The target is the Wadjet protein JetD C-terminal domain-containing protein from Corynebacterium.

Target sequence: MPPSHRWLASKVVLYWEDLDSYGLYILDTVRKYLPHTRSVLMDIDTARDHDALAVEEPNPSRFTPARLTSGEADALDYLRSHSAGGCLRIEQERIVFDYAVERLRGV

Starting nanobody, numbered sequentially along the chain: QVQLVESGGGLVQPGGRLRLSCAASGFTFSQSFMQWYRQSPGTERELVAAIVVLLGLPDYGDSVKGRFTISRDNAKTTVYLEMNSLKPEDTATYYCSAVYRSNPYWGRGTQVTVSS

Co-folded model of the target and the binder:
């Protein structure tokens, strides 16, 4: 029997992974159970602003998103449409610190 | 050296049940997204089930919802797939996959055959 996650259901969960198909799939899955989960730097603005850092994601997921925000869903569409049949990846470690700080100030 | 070792496959009659195991080592199991995929000859790999290991949160492909259950045992760093109400269409090689630090890793697979 899996452990109870009731305490997490009452909290705002912050989620930050690489911006790619699996990062967004995991977020979608978590939101099925924790609908107030907020992503950090996983939206369309982040994808566009870091386009030069994008690489091909190996073995991307083809999941159909159901629980992404419009900004996150747009990011996924962007990353998929700019790849030849796959998906792009923007690694969170390559996002410069100043960009992250400015986005967190706007929260 | 990530290792994923599947076991529990075999031959079973339609309507039968099997339990697959995937013993994982070489990475922080709790920080992974574990998956089961399957593939029949001449087809693409199909996602069967996935689990966010830290929280035990599952997801399922449409073709197996209500029949298959994914679970994990943190102490044994093992993921399970309980397969009930098996159909001939479930015949495939089943692969365990780990996504850890955004990189997918694959096991060698275990064969499941559903035939009368």
């Amino acid at each position: 029997m899996p452990p109870s996650h009731r305490w997490l259901a009452s909290k705002v969960v912050l989620y930050w992974e690489d911006l790619d198909s699996y990062g967004l799939y995991i977020l979608d899955t978590v939101r099925k159970y924790l609908p107030h989960t907020r992503s950090v730097l996983m939206d369309i603005d982040t994808a566009r602003d870091h386009d030069a850092l994008a690489v091909e994601e190996p073995n991307p997921s083809r999941f159909t998103p159901a629980r992404l925000t419009s900004g996150e869903a747009d990011a996924l569409d962007y990353l998929r449409s700019h790849s030849a049949g796959g998906c792009l990846r923007i690694e969170q470690e390559r996002i410069v610190f100043d960009y992250a700080v400015e986005r967190l100030r706007g929260v | 050296q990530v290792q994923l070792v599947e076991s529990g496959g075999g031959l079973v009659q339609p309507g039968g049940r099997l339990r697959l195991s995937c013993a994982a080592s070489g990475f922080t199991f709790s920080q992974s997204f574990m998956q089961w995929y399957r593939q029949s000859p001449g087809t693409e790999r199909e996602l069967v089930a996935a689990i966010v290991v830290l929280l035990g949160l599952p997801d399922y492909g449409d073709s197996v919802k209500g029949r298959f259950t994914i679970s994990r045992d943190n102490a044994k760093t093992t993921v399970y797939l309980e397969m009930n109400s098996l159909k001939p269409e479930d015949t495939a090689t089943y692969y365990c996959s780990a996504v850890y630090r955004s990189n997918p890793y694959w096991g060698r697979g275990t064969q499941v055959t559903v035939s009368s």

All structures and outcomes here are computed predictions, not laboratory measurements.

## Round 1: Val52Ala

Problem. The binder's Val52, in CDR2, packs against target Thr29 and Val30. Is the Val52Ala variant predicted to bind less or more avidly than the starting design?

Solution. Less avidly, in the prediction, so valine stays. The variant cannot be placed confidently; alanine is probably too short to reach this helical surface.

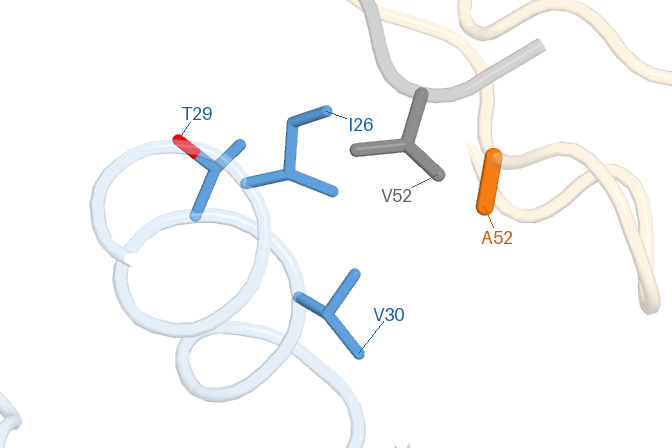
Val52Ala near target Thr29 and Val30, with the old side chain gray, the new one orange and target residues blue. These views use one predicted model apiece and draw its polar contacts as dashes; the discussion ignores those that don't recur across predictions.

## Round 2: Gly56His

Problem. Gly56, in the binder's CDR2, makes no lasting target contact. Does Gly56His leave predicted binding unchanged?

Solution. No, predicted binding goes down, and glycine stays. No reliable pose emerges. Contacts do not explain this, though the loop may need glycine's backbone freedom.

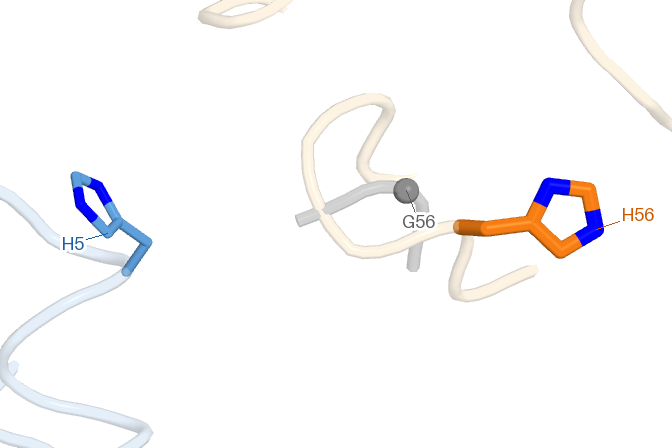
Gly56His beside target His5.

## Round 3: Ser102Gln

Problem. The binder's CDR3 Ser102 touches and hydrogen-bonds to target Asp18, while its backbone bonds to target Arg89. Is Ser102Gln tolerated without loss of predicted affinity?

Solution. Yes, with predicted affinity about unchanged; the mutation is not kept. Glutamine still touches Asp18 and retains the backbone bond, but its side chain bonds to target Asp20 instead. Trading one neutral hydrogen bond for another apparently gains little.

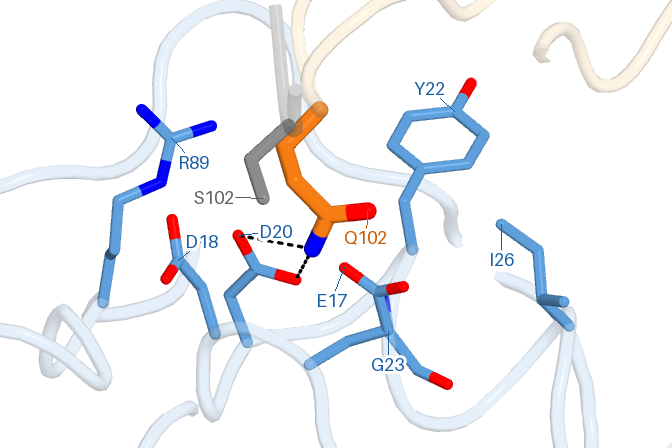
Ser102Gln with target Asp18, Asp20 and Arg89.

## Round 4: Asp59Arg

Problem. The binder's CDR2 Asp59 rests against target Tyr25 and hydrogen-bonds to it. Should Asp59Arg bind less or more avidly than the running best?

Solution. Less avidly, by prediction, so aspartate stays. The binding mode becomes uncertain. Arginine probably forfeits the hydrogen bond and brings positive charge near target Lys32.

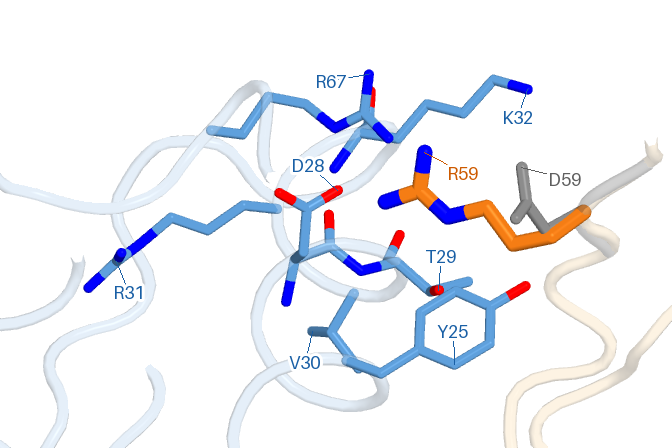
Asp59Arg laid onto the earlier design's pose, near target Tyr25, Lys32 and Arg67.

## Round 5: Leu55Met

Problem. Leu55, in the binder's CDR2, only grazes target Leu34. Does Leu55Met leave modelled binding unchanged?

Solution. Yes, modelled binding is essentially unchanged, and leucine is retained. Methionine settles against target Val30, suggesting that either hydrophobic side chain serves here.

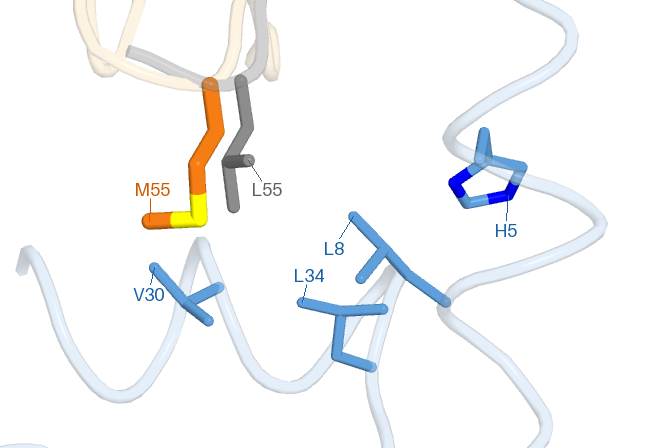
Leu55Met near target Val30 and Leu34.

## Round 6: Ser102Tyr

Problem. The binder's Ser102 still bonds to target Asp18 and, through its backbone, to Arg89. Is Ser102Tyr predicted to be tolerated without loss of affinity?

Solution. No, predicted affinity is lost, and serine stays. The complex has no dependable arrangement. A rigid ring may fit poorly among charged residues that accommodate small serine or flexible glutamine.

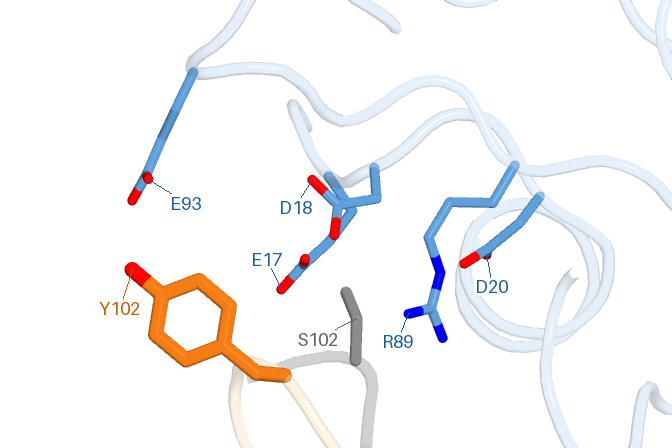
Ser102Tyr laid onto the earlier design's pose, near target Asp18, Arg89 and Glu93.

## Round 7: Leu57Tyr

Problem. The binder's CDR2 Leu57 lies against target Val30 and Tyr33. Is Leu57Tyr expected to bind less or more avidly than the running best?

Solution. More avidly, in the model, making it the running best. Tyrosine packs against target Tyr33 and Leu34. Its longer, flat side chain plausibly covers this hydrophobic patch better.

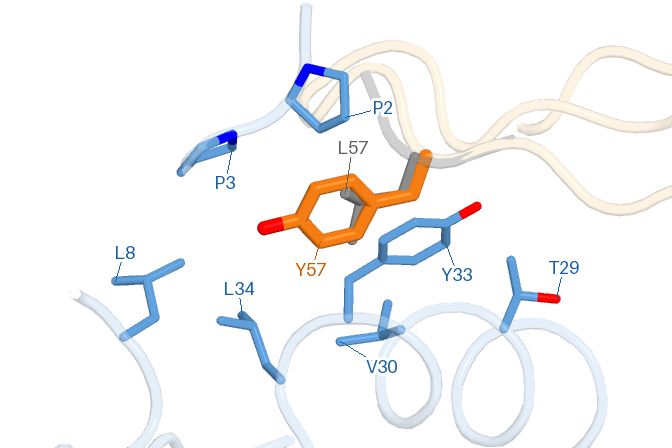
Leu57Tyr with target Val30, Tyr33 and Leu34.

## Round 8: Tyr57His

Problem. The binder's new Tyr57 contacts target Tyr33 and Leu34. Does Tyr57His leave computed binding unchanged?

Solution. No, computed binding drops sharply, so tyrosine stays. The variant finds no convincing position. Histidine's smaller, more polar ring is probably a poor partner for these residues.

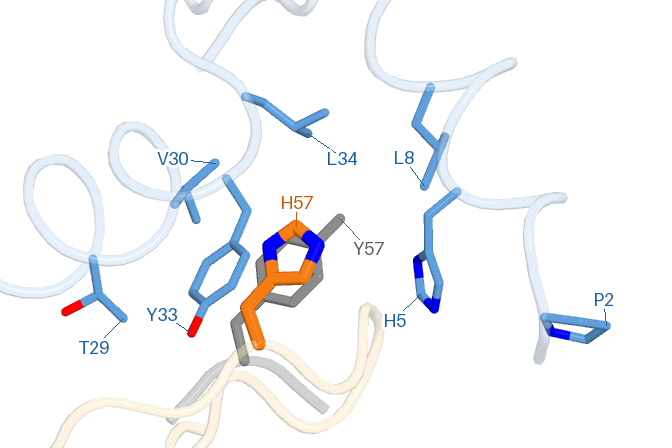
Tyr57His near target Val30, Tyr33 and Leu34.

## Round 9: Tyr57Val

Problem. With the binder's Tyr57 again against target Tyr33 and Leu34, is Tyr57Val tolerated without loss of predicted affinity?

Solution. No, much predicted affinity is lost, and the mutation is dropped. Its placement is unresolved. Valine is hydrophobic but shorter than leucine or tyrosine, so reach seems to matter.

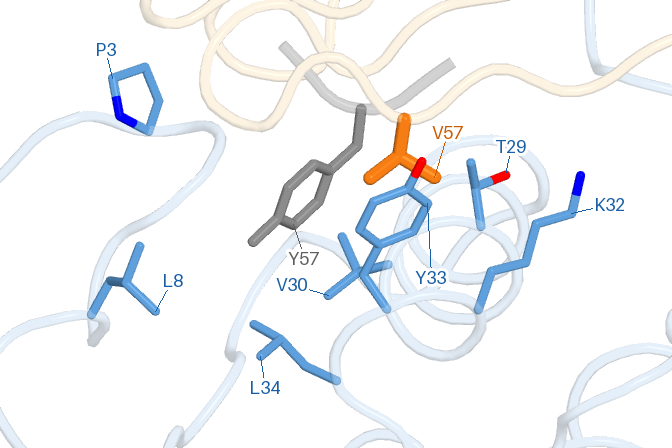
Tyr57Val near target Tyr33 and Leu34.

## Round 10: Tyr57Trp

Problem. Tyr57Trp enlarges the binder ring that meets target Tyr33 and Leu34. Is this variant predicted to bind less or more avidly than the running best?

Solution. Far less avidly, by prediction; tyrosine remains. No trustworthy pose results. The fused rings may be too wide, implying that shape matters more than aromatic area.

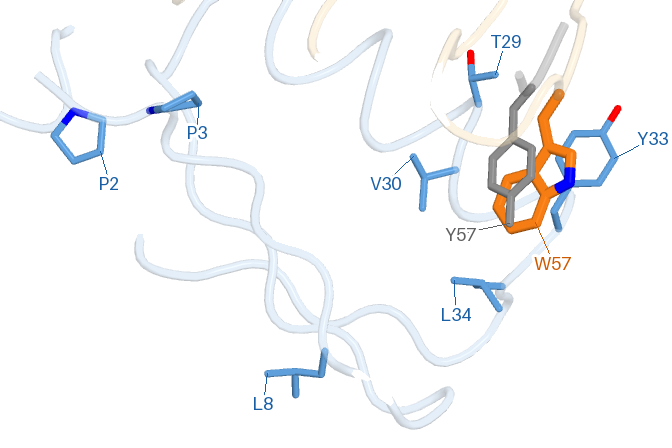
Tyr57Trp beside target Val30, Tyr33 and Leu34.

## Round 11: Phe33Ile

Problem. The binder's CDR1 Phe33 packs against Tyr22, Tyr25 and Ile26 on a target helix. Does Phe33Ile leave predicted binding unchanged?

Solution. No, predicted binding falls steeply, and phenylalanine stays. The model cannot settle on a complex. Branched isoleucine probably cannot span these residues as a flat ring does.

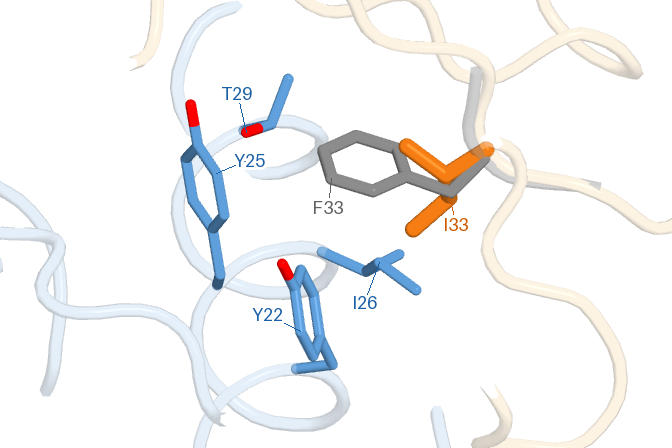
Phe33Ile laid onto the earlier design's pose, near target Tyr22, Tyr25 and Ile26.

## Round 12: Ser102Arg

Problem. In the running best, the binder's Ser102 hydrogen-bonds to target Asp18 and, by its backbone, to Arg89. Is Ser102Arg tolerated without loss of modelled affinity?

Solution. Yes, and modelled affinity even improves, so Leu57Tyr/Ser102Arg becomes the running best. Arginine keeps the backbone bond, packs against target Asp18, Arg89 and Glu91, and forms salt bridges with Asp18 and Glu93. A flexible, positive side chain likely exploits this acidic cluster as neutral serine, glutamine and tyrosine cannot.

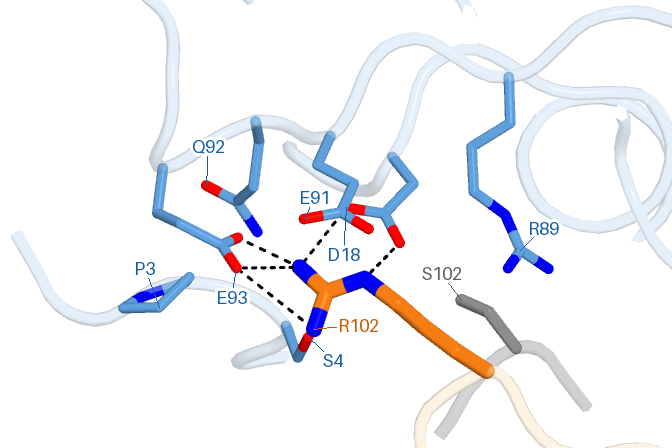
Ser102Arg among target Asp18, Arg89, Glu91 and Glu93.

## Round 13: Pro58Val

Problem. The binder's CDR2 Pro58 rests on target Tyr33 and bonds to it through the backbone. Should Pro58Val bind less or more avidly than the running best?

Solution. Less avidly, in the prediction, so proline stays. Valine's backbone bonds to target Lys32 as well as Tyr33, but the packing on Tyr33 disappears, as does a contact between binder Pro104 and target Asn59. Proline's packing and stiffness may outweigh an extra hydrogen bond.

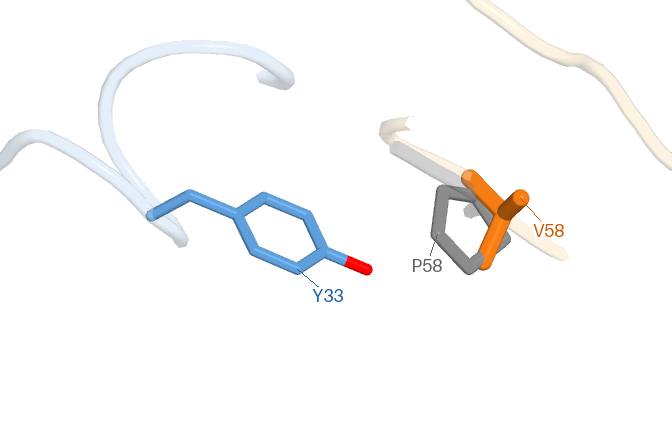
Pro58Val beside target Tyr33.

## Round 14: Tyr57Val

Problem. With Arg102 in the binder, its Tyr57 touches target Val30, Tyr33 and Leu34. Does Tyr57Val leave predicted binding unchanged in this background?

Solution. No, predicted binding again goes far down, and tyrosine stays. The pose is once more uncertain. The salt bridges from Arg102 apparently cannot compensate for underfilling this patch.

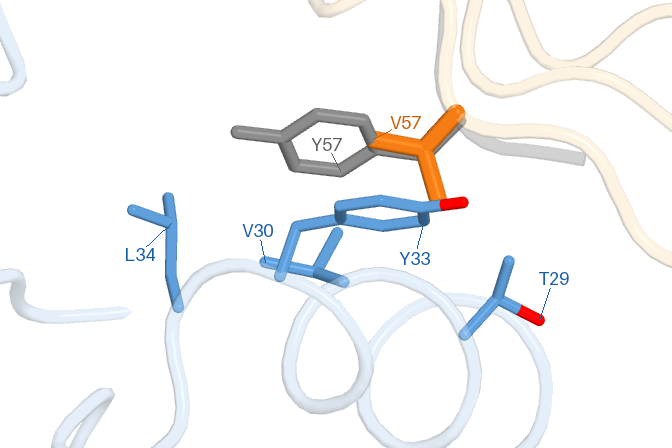
Tyr57Val with target Thr29, Val30, Tyr33 and Leu34.

## Round 15: Asp59Met

Problem. The binder's Asp59 touches and hydrogen-bonds to target Tyr25, and now also forms a salt bridge with target Lys32. Is Asp59Met tolerated without loss of computed affinity?

Solution. No, the computed loss is large, so aspartate remains. No credible binding mode is found. Since neutral methionine and positive arginine both fare poorly, the carboxylate itself probably matters.

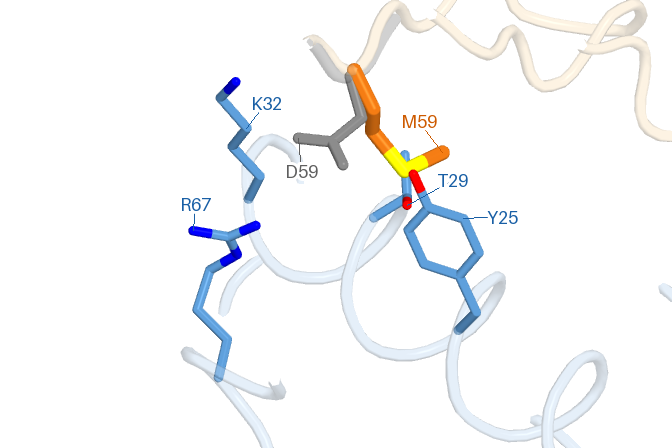
Asp59Met laid onto the earlier design's pose, near target Tyr25 and Lys32.

## Round 16: Pro104Thr

Problem. The binder's CDR3 Pro104 packs against Pro58 and Asn59 in a target loop. Is Pro104Thr predicted to bind less or more avidly than the running best?

Solution. Far more avidly, by prediction, and the mutation is kept. Threonine touches only target Asn59, so local contacts do not explain the gain. Elsewhere, binder Tyr57 now reaches target His5, and binder Arg102 adds a salt bridge with target Glu91. Removing proline's constraint may let CDR3, and with it the whole nanobody, seat better.

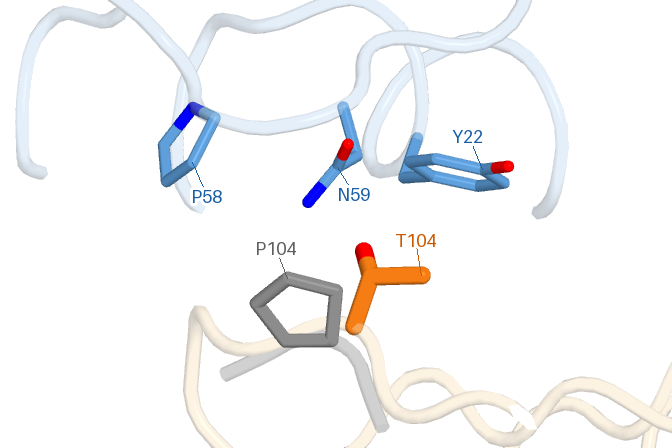
Pro104Thr near target Tyr22, Pro58 and Asn59.

## What the target wants

The best design overall is Leu57Tyr/Ser102Arg/Pro104Thr. It is predicted to bind far better than the start, with moderate confidence in its interface.

Final sequence: QVQLVESGGGLVQPGGRLRLSCAASGFTFSQSFMQWYRQSPGTERELVAAIVVLLGYPDYGDSVKGRFTISRDNAKTTVYLEMNSLKPEDTATYYCSAVYRRNTYWGRGTQVTVSS

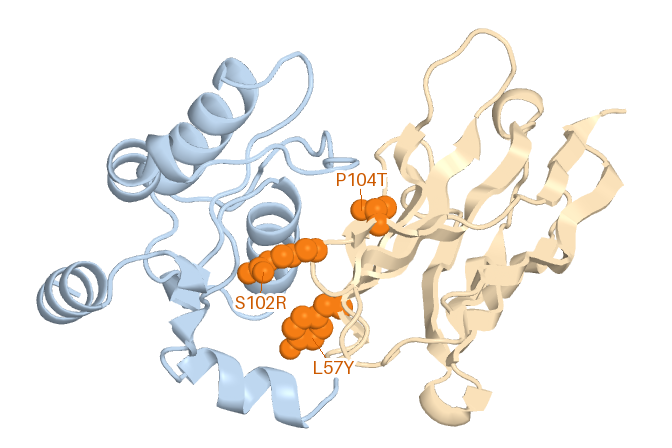
The whole final complex, target pale blue and binder pale orange, with side chains that differ from the start as orange spheres.

The predictions favor close-fitting hydrophobic side chains along the target's surface from Tyr22 to Leu34. In the binder, that means phenylalanine at 33 against target Tyr22, Tyr25 and Ile26, valine at 52 against Thr29, tyrosine at 57 against His5, Val30, Tyr33 and Leu34, and proline at 58 against Tyr33. Position 55 accepts leucine or methionine.

They also favor complementary charges: binder Asp59 for target Tyr25 and Lys32, and binder Arg102 for target Asp18, Glu91 and Glu93, despite the like charge of target Arg89 nearby. In the binder's loops, glycine is preferred at 56 and threonine at 104.

Other binder contacts were never varied, so their importance is untested. Gln35, Tyr37 and Val99 meet target Tyr22, Leu47 and Ala50 meet target Tyr25, and Glu44 pairs with target Arg62.

The predictions argue against shrinking binder position 52, replacing the ring at 33 with isoleucine, removing the acid at 59, or placing histidine at 56, valine at 58 or tyrosine at 102. Position 57 looks especially selective, with histidine, valine and tryptophan all far behind tyrosine.